Interviewer: An arginine sits on a helix of our target, an Actinomycetes DUF3870 domain-containing protein, in a site rich in valines and glutamates.

The target sequence is: MYGDDRIQQVLRNPRVVLVSGYARLPDSVASHSQYQRLGVVLAVDTADGRVVAADTTLLTELARDFFRALVEGESVTEDVAELVRRVQTRYAGQSGAALTTALRRCLETYVQLREGDQLPADPGVGQEARP

The starting nanobody is: QVQLQESGGGLVQAGGSLRLSCAKSGRSRGIVTMGWFRQAPGKEREFVAAIGLLQETTNYADSVKGRFTILRDKGMNTAYLQMNSLEPEDTAVYYCAASQSLRPRREDFAFWGQGTQVTVSS

Predicted complex (target, then binder):
């Protein structure tokens, strides 16, 4: 009714960052002839490290929806290995290795931002002086 | 509540080889690097090797380059240290360690195993 803009509300939150990762596809995968790379993007709420939205360049809507179901709502800071293993074990197919590689690159990019202290601050918190 | 468990230590003759394993269990708490340190009797603990769990980037102490190889499994829960061309100076307790940092300094390793003894005889 009112525009279901929940994804837009989430993406407009200045705490949310988008990270991406890409991996080379095997020659035998149907999507390879069109793009040669598989992309994964994650929108992450930096307050708690949770994936609030995810997408991929997988060709079918079902595959994209399945990937979203595996990763949305999950933390990229609590159990990184479990998130990757979930995708490795639940996504069978020739694109599976590329998908998990692209996911790992997203996760590394996020950790790099945290280490560099480059994650956005919550605009409602402010930087209060300490004595 | 991360737990690190080493295995594979033992006695080996100089020139020999040994492979250590470290299994990570429990909730990982954002661990993205695993590594190995060692401590000889009467000496300070020293860095040996580390591997990034996400992209498998490796780093080695100069004293072990070319002889030791750090690896990890596809499930990102186990790190291995393949030790070749062992020398008596490699005798130490070897500790598995883990960090939430991609390129941790020594102080950034917050999680530790109990250690496994490696003894290299002449």
């Amino acid at each position: 009714m009112y525009g279901d803009d929940r994804i837009q509300q989430v993406l407009r939150n200045p705490r949310v960052v988008l990270v991406s990762g890409y991996a080379r596809l095997p020659d035998s995968v149907a999507s390879h002839s069109q793009y040669q790379r598989l992309g994964v993007v994650l929108a992450v709420d930096t307050a708690d490290g949770r994936v609030v939205a995810a997408d991929t360049t997988l060709l079918t809507e079902l595959a994209r929806d399945f990937f979203r179901a595996l990763v949305e709502g999950e933390s990229v800071t609590e159990d990184v290995a479990e998130l990757v293993r979930r995708v490795q074990t639940r996504y069978a197919g020739q694109s599976g290795a590329a998908l998990t590689t692209a996911l790992r690159r997203c996760l590394e990019t996020y950790v790099q931002l945290r280490e560099g202290d480059q994650l956005p601050a919550d605009p409602g918190v402010g930087q209060e002086a300490r004595p | 509540q991360v737990q690190l468990q080493e295995s594979g230590g033992g006695l080996v003759q100089a020139g020999g080889s040994l492979r250590l394993s470290c299994a990570k269990s429990g909730r990982s708490r954002g661990i993205v690097t695993m590594g190995w340190f060692r401590q000889a009797p009467g000496k300070e603990r020293e860095f040996v090797a580390a591997i990034g769990l996400l992209q498998e980037t490796t780093n080695y102490a100069d004293s072990v380059k070319g002889r030791f190889t750090i690896l990890r499994d596809k499930g990102m829960n186990t790190a291995y240290l393949q030790m070749n061309s062992l020398e008596p100076e490699d005798t130490a307790v070897y500790y598995c360690a883990a960090s939430q940092s991609l390129r941790p300094r020594r102080e950034d390793f917050a999680f530790w195993g109990q250690g496994t003894q490696v003894t290299v005889s002449s």

How do they meet?

Designer: Every structure and outcome here is a computer's prediction, not a laboratory measurement. The arginine is target Arg104. The binder's CDR2 loop lies against it, while CDR1 follows the target loop around Glu78 and CDR3 reaches target Glu115.

Interviewer: Take binder swaps Ser28→Asn in CDR1 and Ser101→Asp in CDR3. Ser28 grazes target Glu78 and Asp79, and Ser101 hydrogen-bonds to Glu115.

Designer: That variant ranks far lower, with no reliable pose. Aspartate may repel target Glu115, though either swap could be responsible.

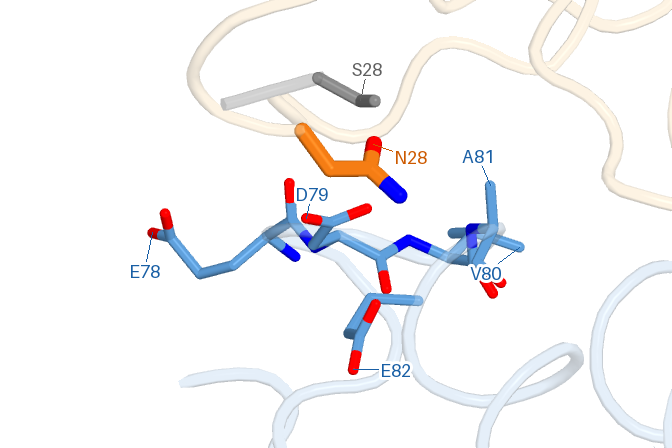
Ser28→Asn overlaid on the earlier pose near target Glu78 and Asp79, with the old side chain gray, the new one orange and target residues blue. In every panel, a dashed line is a polar contact in that particular model; the text follows the consensus of the predictions, so the two can differ.

Interviewer: What about Ser28→Gly with Leu102→Thr? That CDR3 leucine rests against target Glu108, Val111 and Gln112, with a backbone hydrogen bond to Glu115.

Designer: The modelled interface improves greatly, making this the working design. The pose shifts, and Gly28 forms a backbone hydrogen bond to target Asp79. Thr102 keeps leucine's contacts and adds packing and a hydrogen bond with Glu115. Its hydroxyl plausibly suits that carboxylate, but both swaps may contribute.

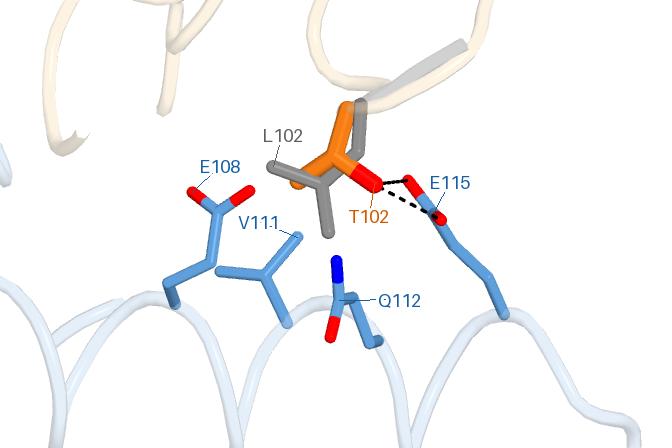
Leu102→Thr beside target Glu108, Val111, Gln112 and Glu115.

Interviewer: Now Gly28→Asn, at that Asp79 contact, with Leu53→Val in CDR2, where leucine only brushes target Arg104?

Designer: It is expected to be a weaker binder. Asn28 meets target Glu78 and Asp79, while Val53 touches Ala81 and makes a backbone bond to Arg104. Salt bridges appear elsewhere as the pose moves, but binder Arg29, Leu54 and Gly75 lose backbone hydrogen bonds, which may outweigh the gains.

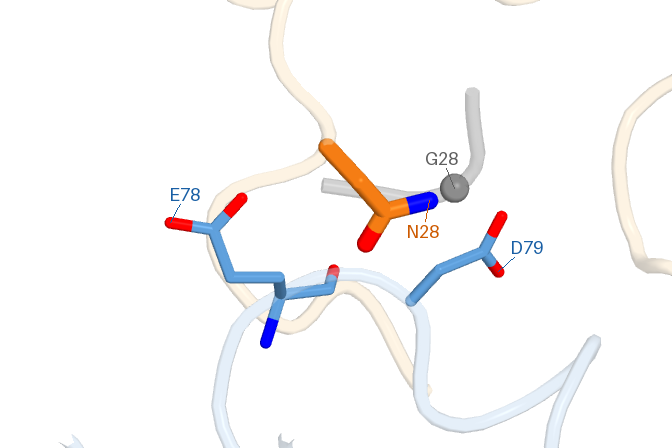
Gly28→Asn beside target Glu78 and Asp79.

Interviewer: Suppose Gly28→Lys comes with Gly30→Asp. Gly30, also in CDR1, pairs backbone to backbone with target Thr77 and Glu78.

Designer: The predicted effect is negative. Lys28 only skims the target's acidic loop, losing the Asp79 bond, and Asp30 holds Thr77 but releases Glu78. Larger side chains may hinder the backbones' close approach.

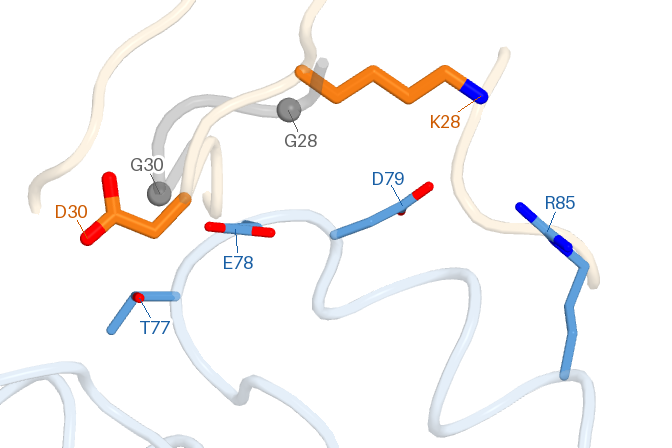
Gly28→Lys and Gly30→Asp near target Thr77, Glu78 and Asp79, with the old binder overlaid on the new pose.

Interviewer: And Leu54→Ser with Thr102→Val? Leu54 in CDR2 nestles among target Val80, Arg104, Leu107 and Glu108, while Thr102 bonds to Glu115.

Designer: The modelled interface deteriorates sharply, leaving no trustworthy placement. Serine gives up hydrophobic bulk, and valine keeps threonine's shape without its hydroxyl. Either loss could matter.

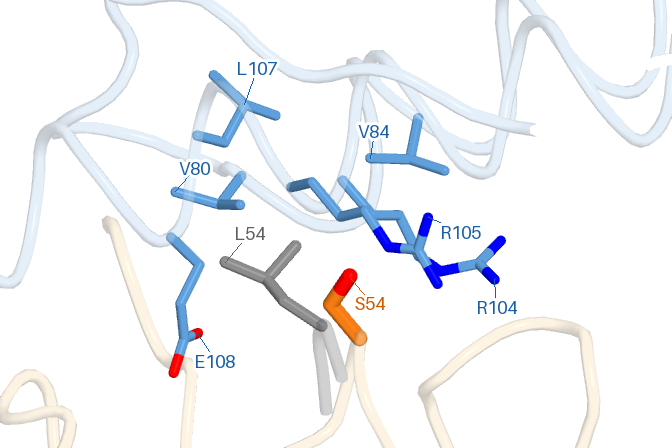
Leu54→Ser overlaid on the earlier pose, among target Val80, Arg104, Leu107 and Glu108.

Interviewer: How do Arg29→Asn in CDR1 and Gln55→Leu in CDR2 fare? Arg29 shares a backbone bond with target Glu78, and Gln55 leans on Glu108.

Designer: They are expected to enhance affinity, and both join the working design. Asn29 keeps the backbone bond, while Leu55 spreads across target Arg104, Arg105 and Glu108. In the shifted pose, binder Met76 also reaches target Val80. Long charged side chains have hydrocarbon stems, which probably suit leucine, although its effect isn't isolated.

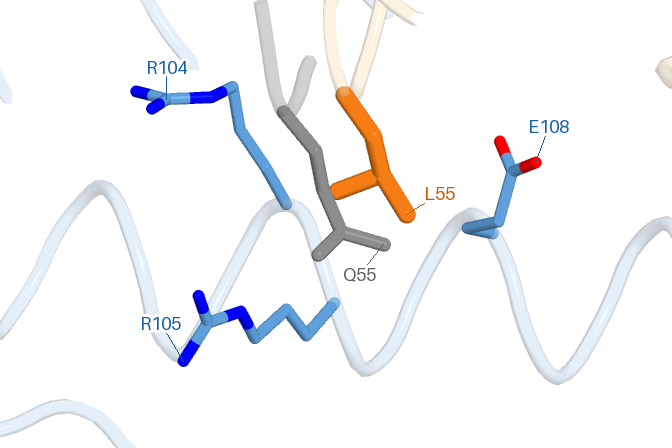
Gln55→Leu beside target Arg104, Arg105 and Glu108.

Interviewer: Consider Thr102→Tyr and Asp108→Met, both in CDR3. Thr102 bonds to target Glu115, while the binder's Asp108 has no lasting contact.

Designer: This ranks much lower. Tyr102 loses the side-chain bond to target Glu115 and the packing on Glu108, and binder Met108 scarcely reaches Glu115. Tyrosine's hydroxyl probably sits too far out to replace threonine's.

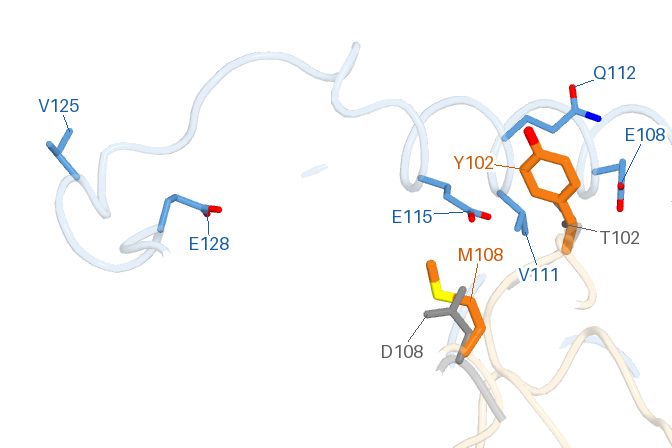
Thr102→Tyr and Asp108→Met with target Glu108, Val111, Gln112 and Glu115.

Interviewer: Binder Ser101 and Thr102 both hydrogen-bond to target Glu115. What happens with Ser101→Glu and Thr102→Asn?

Designer: The predicted effect is strongly negative, and no dependable pose emerges. An acid at position 101 again suggests repulsion from target Glu115, but losing threonine could also explain it.

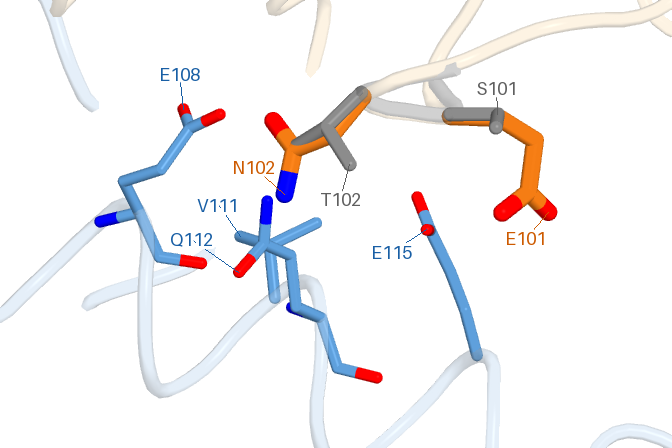
Ser101→Glu and Thr102→Asn overlaid on the earlier pose near target Gln112 and Glu115.

Interviewer: What of Gly28→Ala alone? In the working design, that glycine now just grazes target Glu78.

Designer: It ranks higher and is carried forward. Ala28 settles against target Asp79, although binder Asn29 loses its backbone bond to Glu78. The credit belongs to this single swap, whose methyl group seems to add contact without crowding the loop.

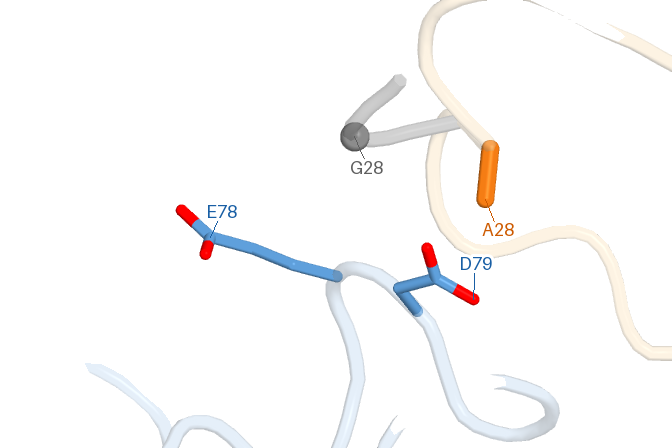
Gly28→Ala beside target Glu78 and Asp79.

Interviewer: Then Thr102→Tyr, at the Glu115 contact, paired with Arg103→Asn? That CDR3 arginine lightly touches target Gln112 and Glu115.

Designer: A far weaker binder is expected, with no convincing pose to inspect. Both tyrosine variants fare poorly, which casts suspicion on the ring, though each carries another swap.

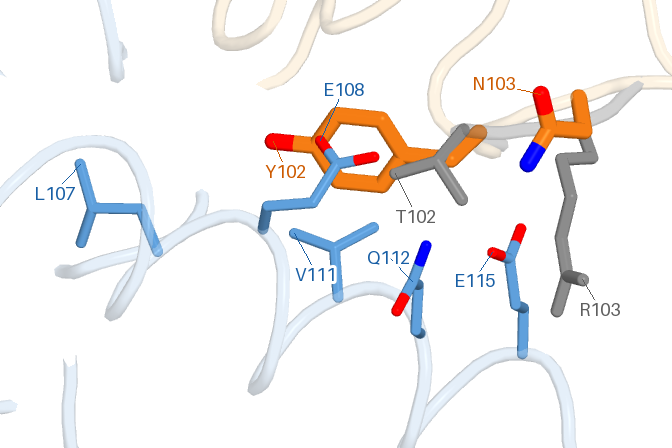
Thr102→Tyr and Arg103→Asn overlaid on the earlier pose near target Val111, Gln112 and Glu115.

Interviewer: How about Gly30→Ile with Leu54→Ile? Gly30 bonds to target Glu78, and Leu54 has both its packing and a backbone bond to target Arg104.

Designer: The modelled interface deteriorates badly. The binder shifts, Ile30 has no stable contact, and Ile54 loses target Val80 and the Arg104 bond. Binder Ala28, Val32 and Met76 also lose packing. Branching close to the backbone may fit poorly at either position.

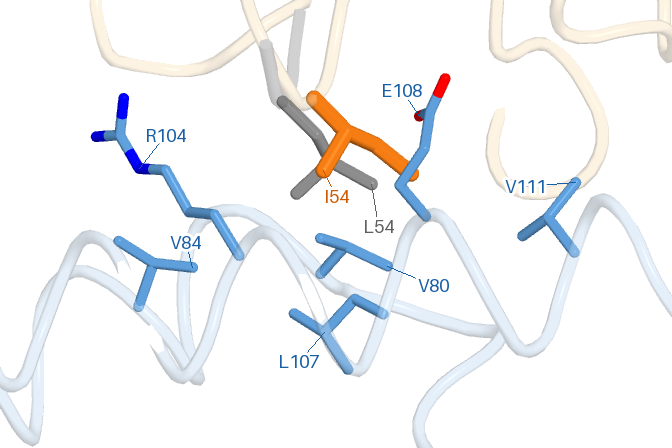
Leu54→Ile among target Val80, Arg104, Leu107 and Glu108.

Interviewer: And Ala110→Leu, at a CDR3 position with no consistent target contact?

Designer: The ranking is essentially unchanged, so the working design keeps alanine. The pose moves, but leucine finds no steady partner either, which probably explains the indifference.

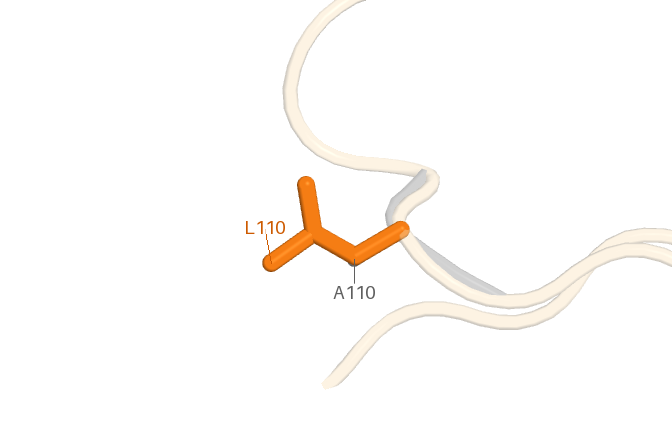
Ala110→Leu, with the old binder overlaid on the new pose and no target residue close enough to draw.

Interviewer: Take Gly30→Gln with Arg103→Thr. The glycine bonds to target Glu78, and the arginine skims Gln112 and Glu115.

Designer: Together they are expected to reduce affinity substantially. Gln30 merely brushes target Thr77, Thr103 has no lasting contact, and binder Ala28 and Val32 slip off target Asp79 and Val80. That pattern points toward a displaced CDR1.

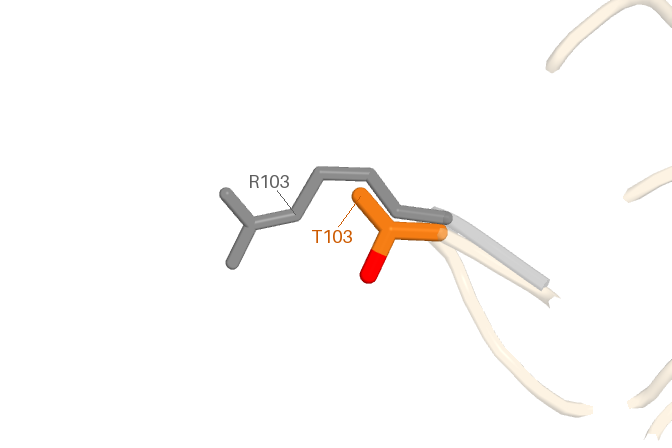
Arg103→Thr, with the old binder overlaid on the new pose and no target residue within drawing range.

Interviewer: What about Ala28→Val and Thr102→Ile, where alanine rests on target Asp79 and threonine bonds to Glu115?

Designer: That variant ranks far lower. Val28 makes only glancing contact with the target loop. Ile102 still lies against target Glu108, Val111 and Gln112 but no longer bonds to Glu115, suggesting that packing alone cannot replace threonine's polar contact.

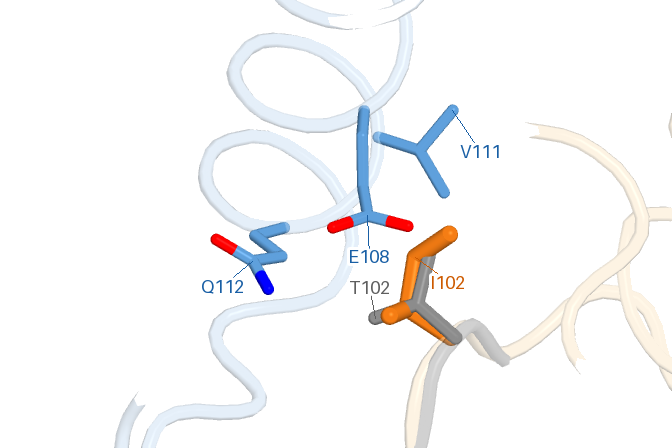
Thr102→Ile near target Glu108, Val111 and Gln112, with the old binder overlaid on the new pose.

Interviewer: The CDR2 leucines cover the target surface around Arg104, Arg105 and Glu108. What do Leu54→Glu and Leu55→Glu do?

Designer: Their predicted effect is severely negative, and the binder's placement becomes uncertain. Despite the nearby arginines, glutamates probably sacrifice hydrophobic packing and may repel target Glu108.

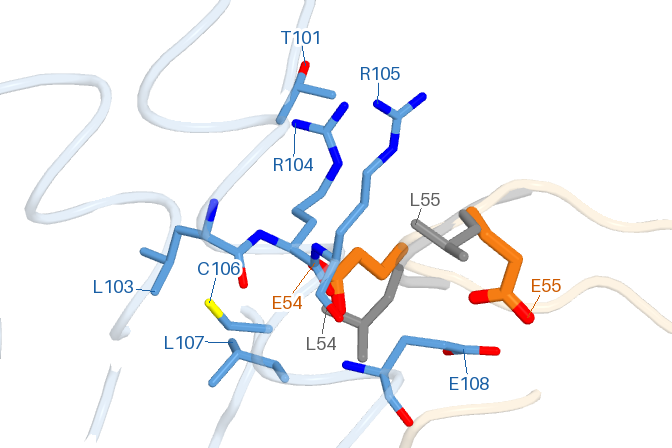
Leu54→Glu and Leu55→Glu overlaid on the earlier pose near target Arg104, Arg105 and Glu108.

Interviewer: And Gly30→Met with Thr102→Leu, replacing the partners of target Glu78 and Glu115?

Designer: This is expected to be a much weaker binder. Met30 touches target Val76, Thr77, Val80, Tyr110 and Val111, and its backbone bond moves to Thr77. However, binder Ala28, Val32 and Leu54 lose packing, and Leu102 lacks the side-chain bond to Glu115. Methionine may gain its contacts by displacing its neighbours.

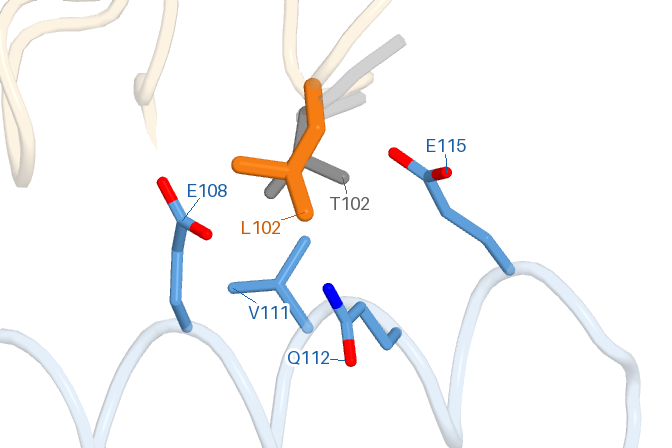
Thr102→Leu beside target Glu108, Val111, Gln112 and Glu115.

Interviewer: What follows from Gly30→Asp with Arg103→Asn? Again, glycine bonds to target Glu78, while arginine grazes Gln112 and Glu115.

Designer: The modelled interface deteriorates greatly. Asp30 touches target Thr77 and forms a salt bridge with Arg114, while Asn103 hardly reaches Glu115. Binder Asn29 regains its Glu78 bond, but Ala28 and Val32 lose their packing. The salt bridge apparently cannot compensate for the shifted loop.

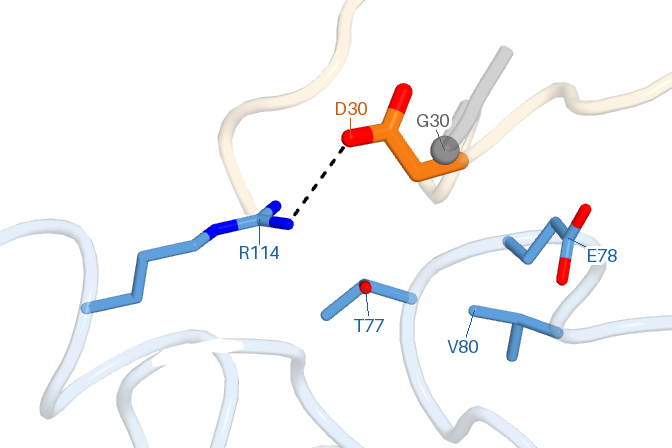
Gly30→Asp among target Thr77, Glu78, Val80 and Arg114.

Interviewer: Which design comes out best overall?

Designer: The one carrying Ser28→Ala, Arg29→Asn, Gln55→Leu and Leu102→Thr. It ranks far higher than the start, and its interface is predicted with confidence.

Its sequence is: QVQLQESGGGLVQAGGSLRLSCAKSGRANGIVTMGWFRQAPGKEREFVAAIGLLLETTNYADSVKGRFTILRDKGMNTAYLQMNSLEPEDTAVYYCAASQSTRPRREDFAFWGQGTQVTVSS

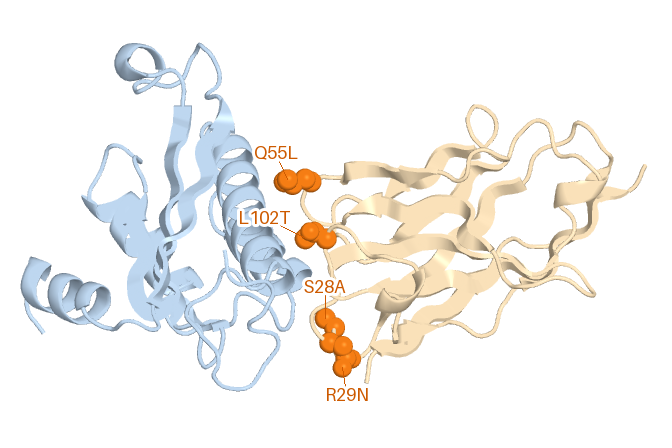
The final complex, with the target pale blue, the binder pale orange and side chains that differ from the start as orange spheres.

Interviewer: So what does this target want from a binder?

Designer: Most swaps come in pairs, so individual preferences are largely inferred. In CDR1, the predictions favor small residues: alanine at 28 against target Asp79, and glycine at 30 for the backbone bond to Glu78. Binder Val32 and framework Met76 add packing around target Val80. In CDR2, they favor leucines at 54 and 55, covering target Val80, Leu107 and the stems of Arg104, Arg105 and Glu108. In CDR3, they favor the small hydroxyl side chains of Ser101 and Thr102 facing target Glu115.

They argue against anything larger than alanine at binder position 28, replacing Gly30, acids at 54, 55 or 101, and bulky or purely hydrophobic residues at 102. Preserving this close fit ranks higher than gaining a salt bridge at its expense.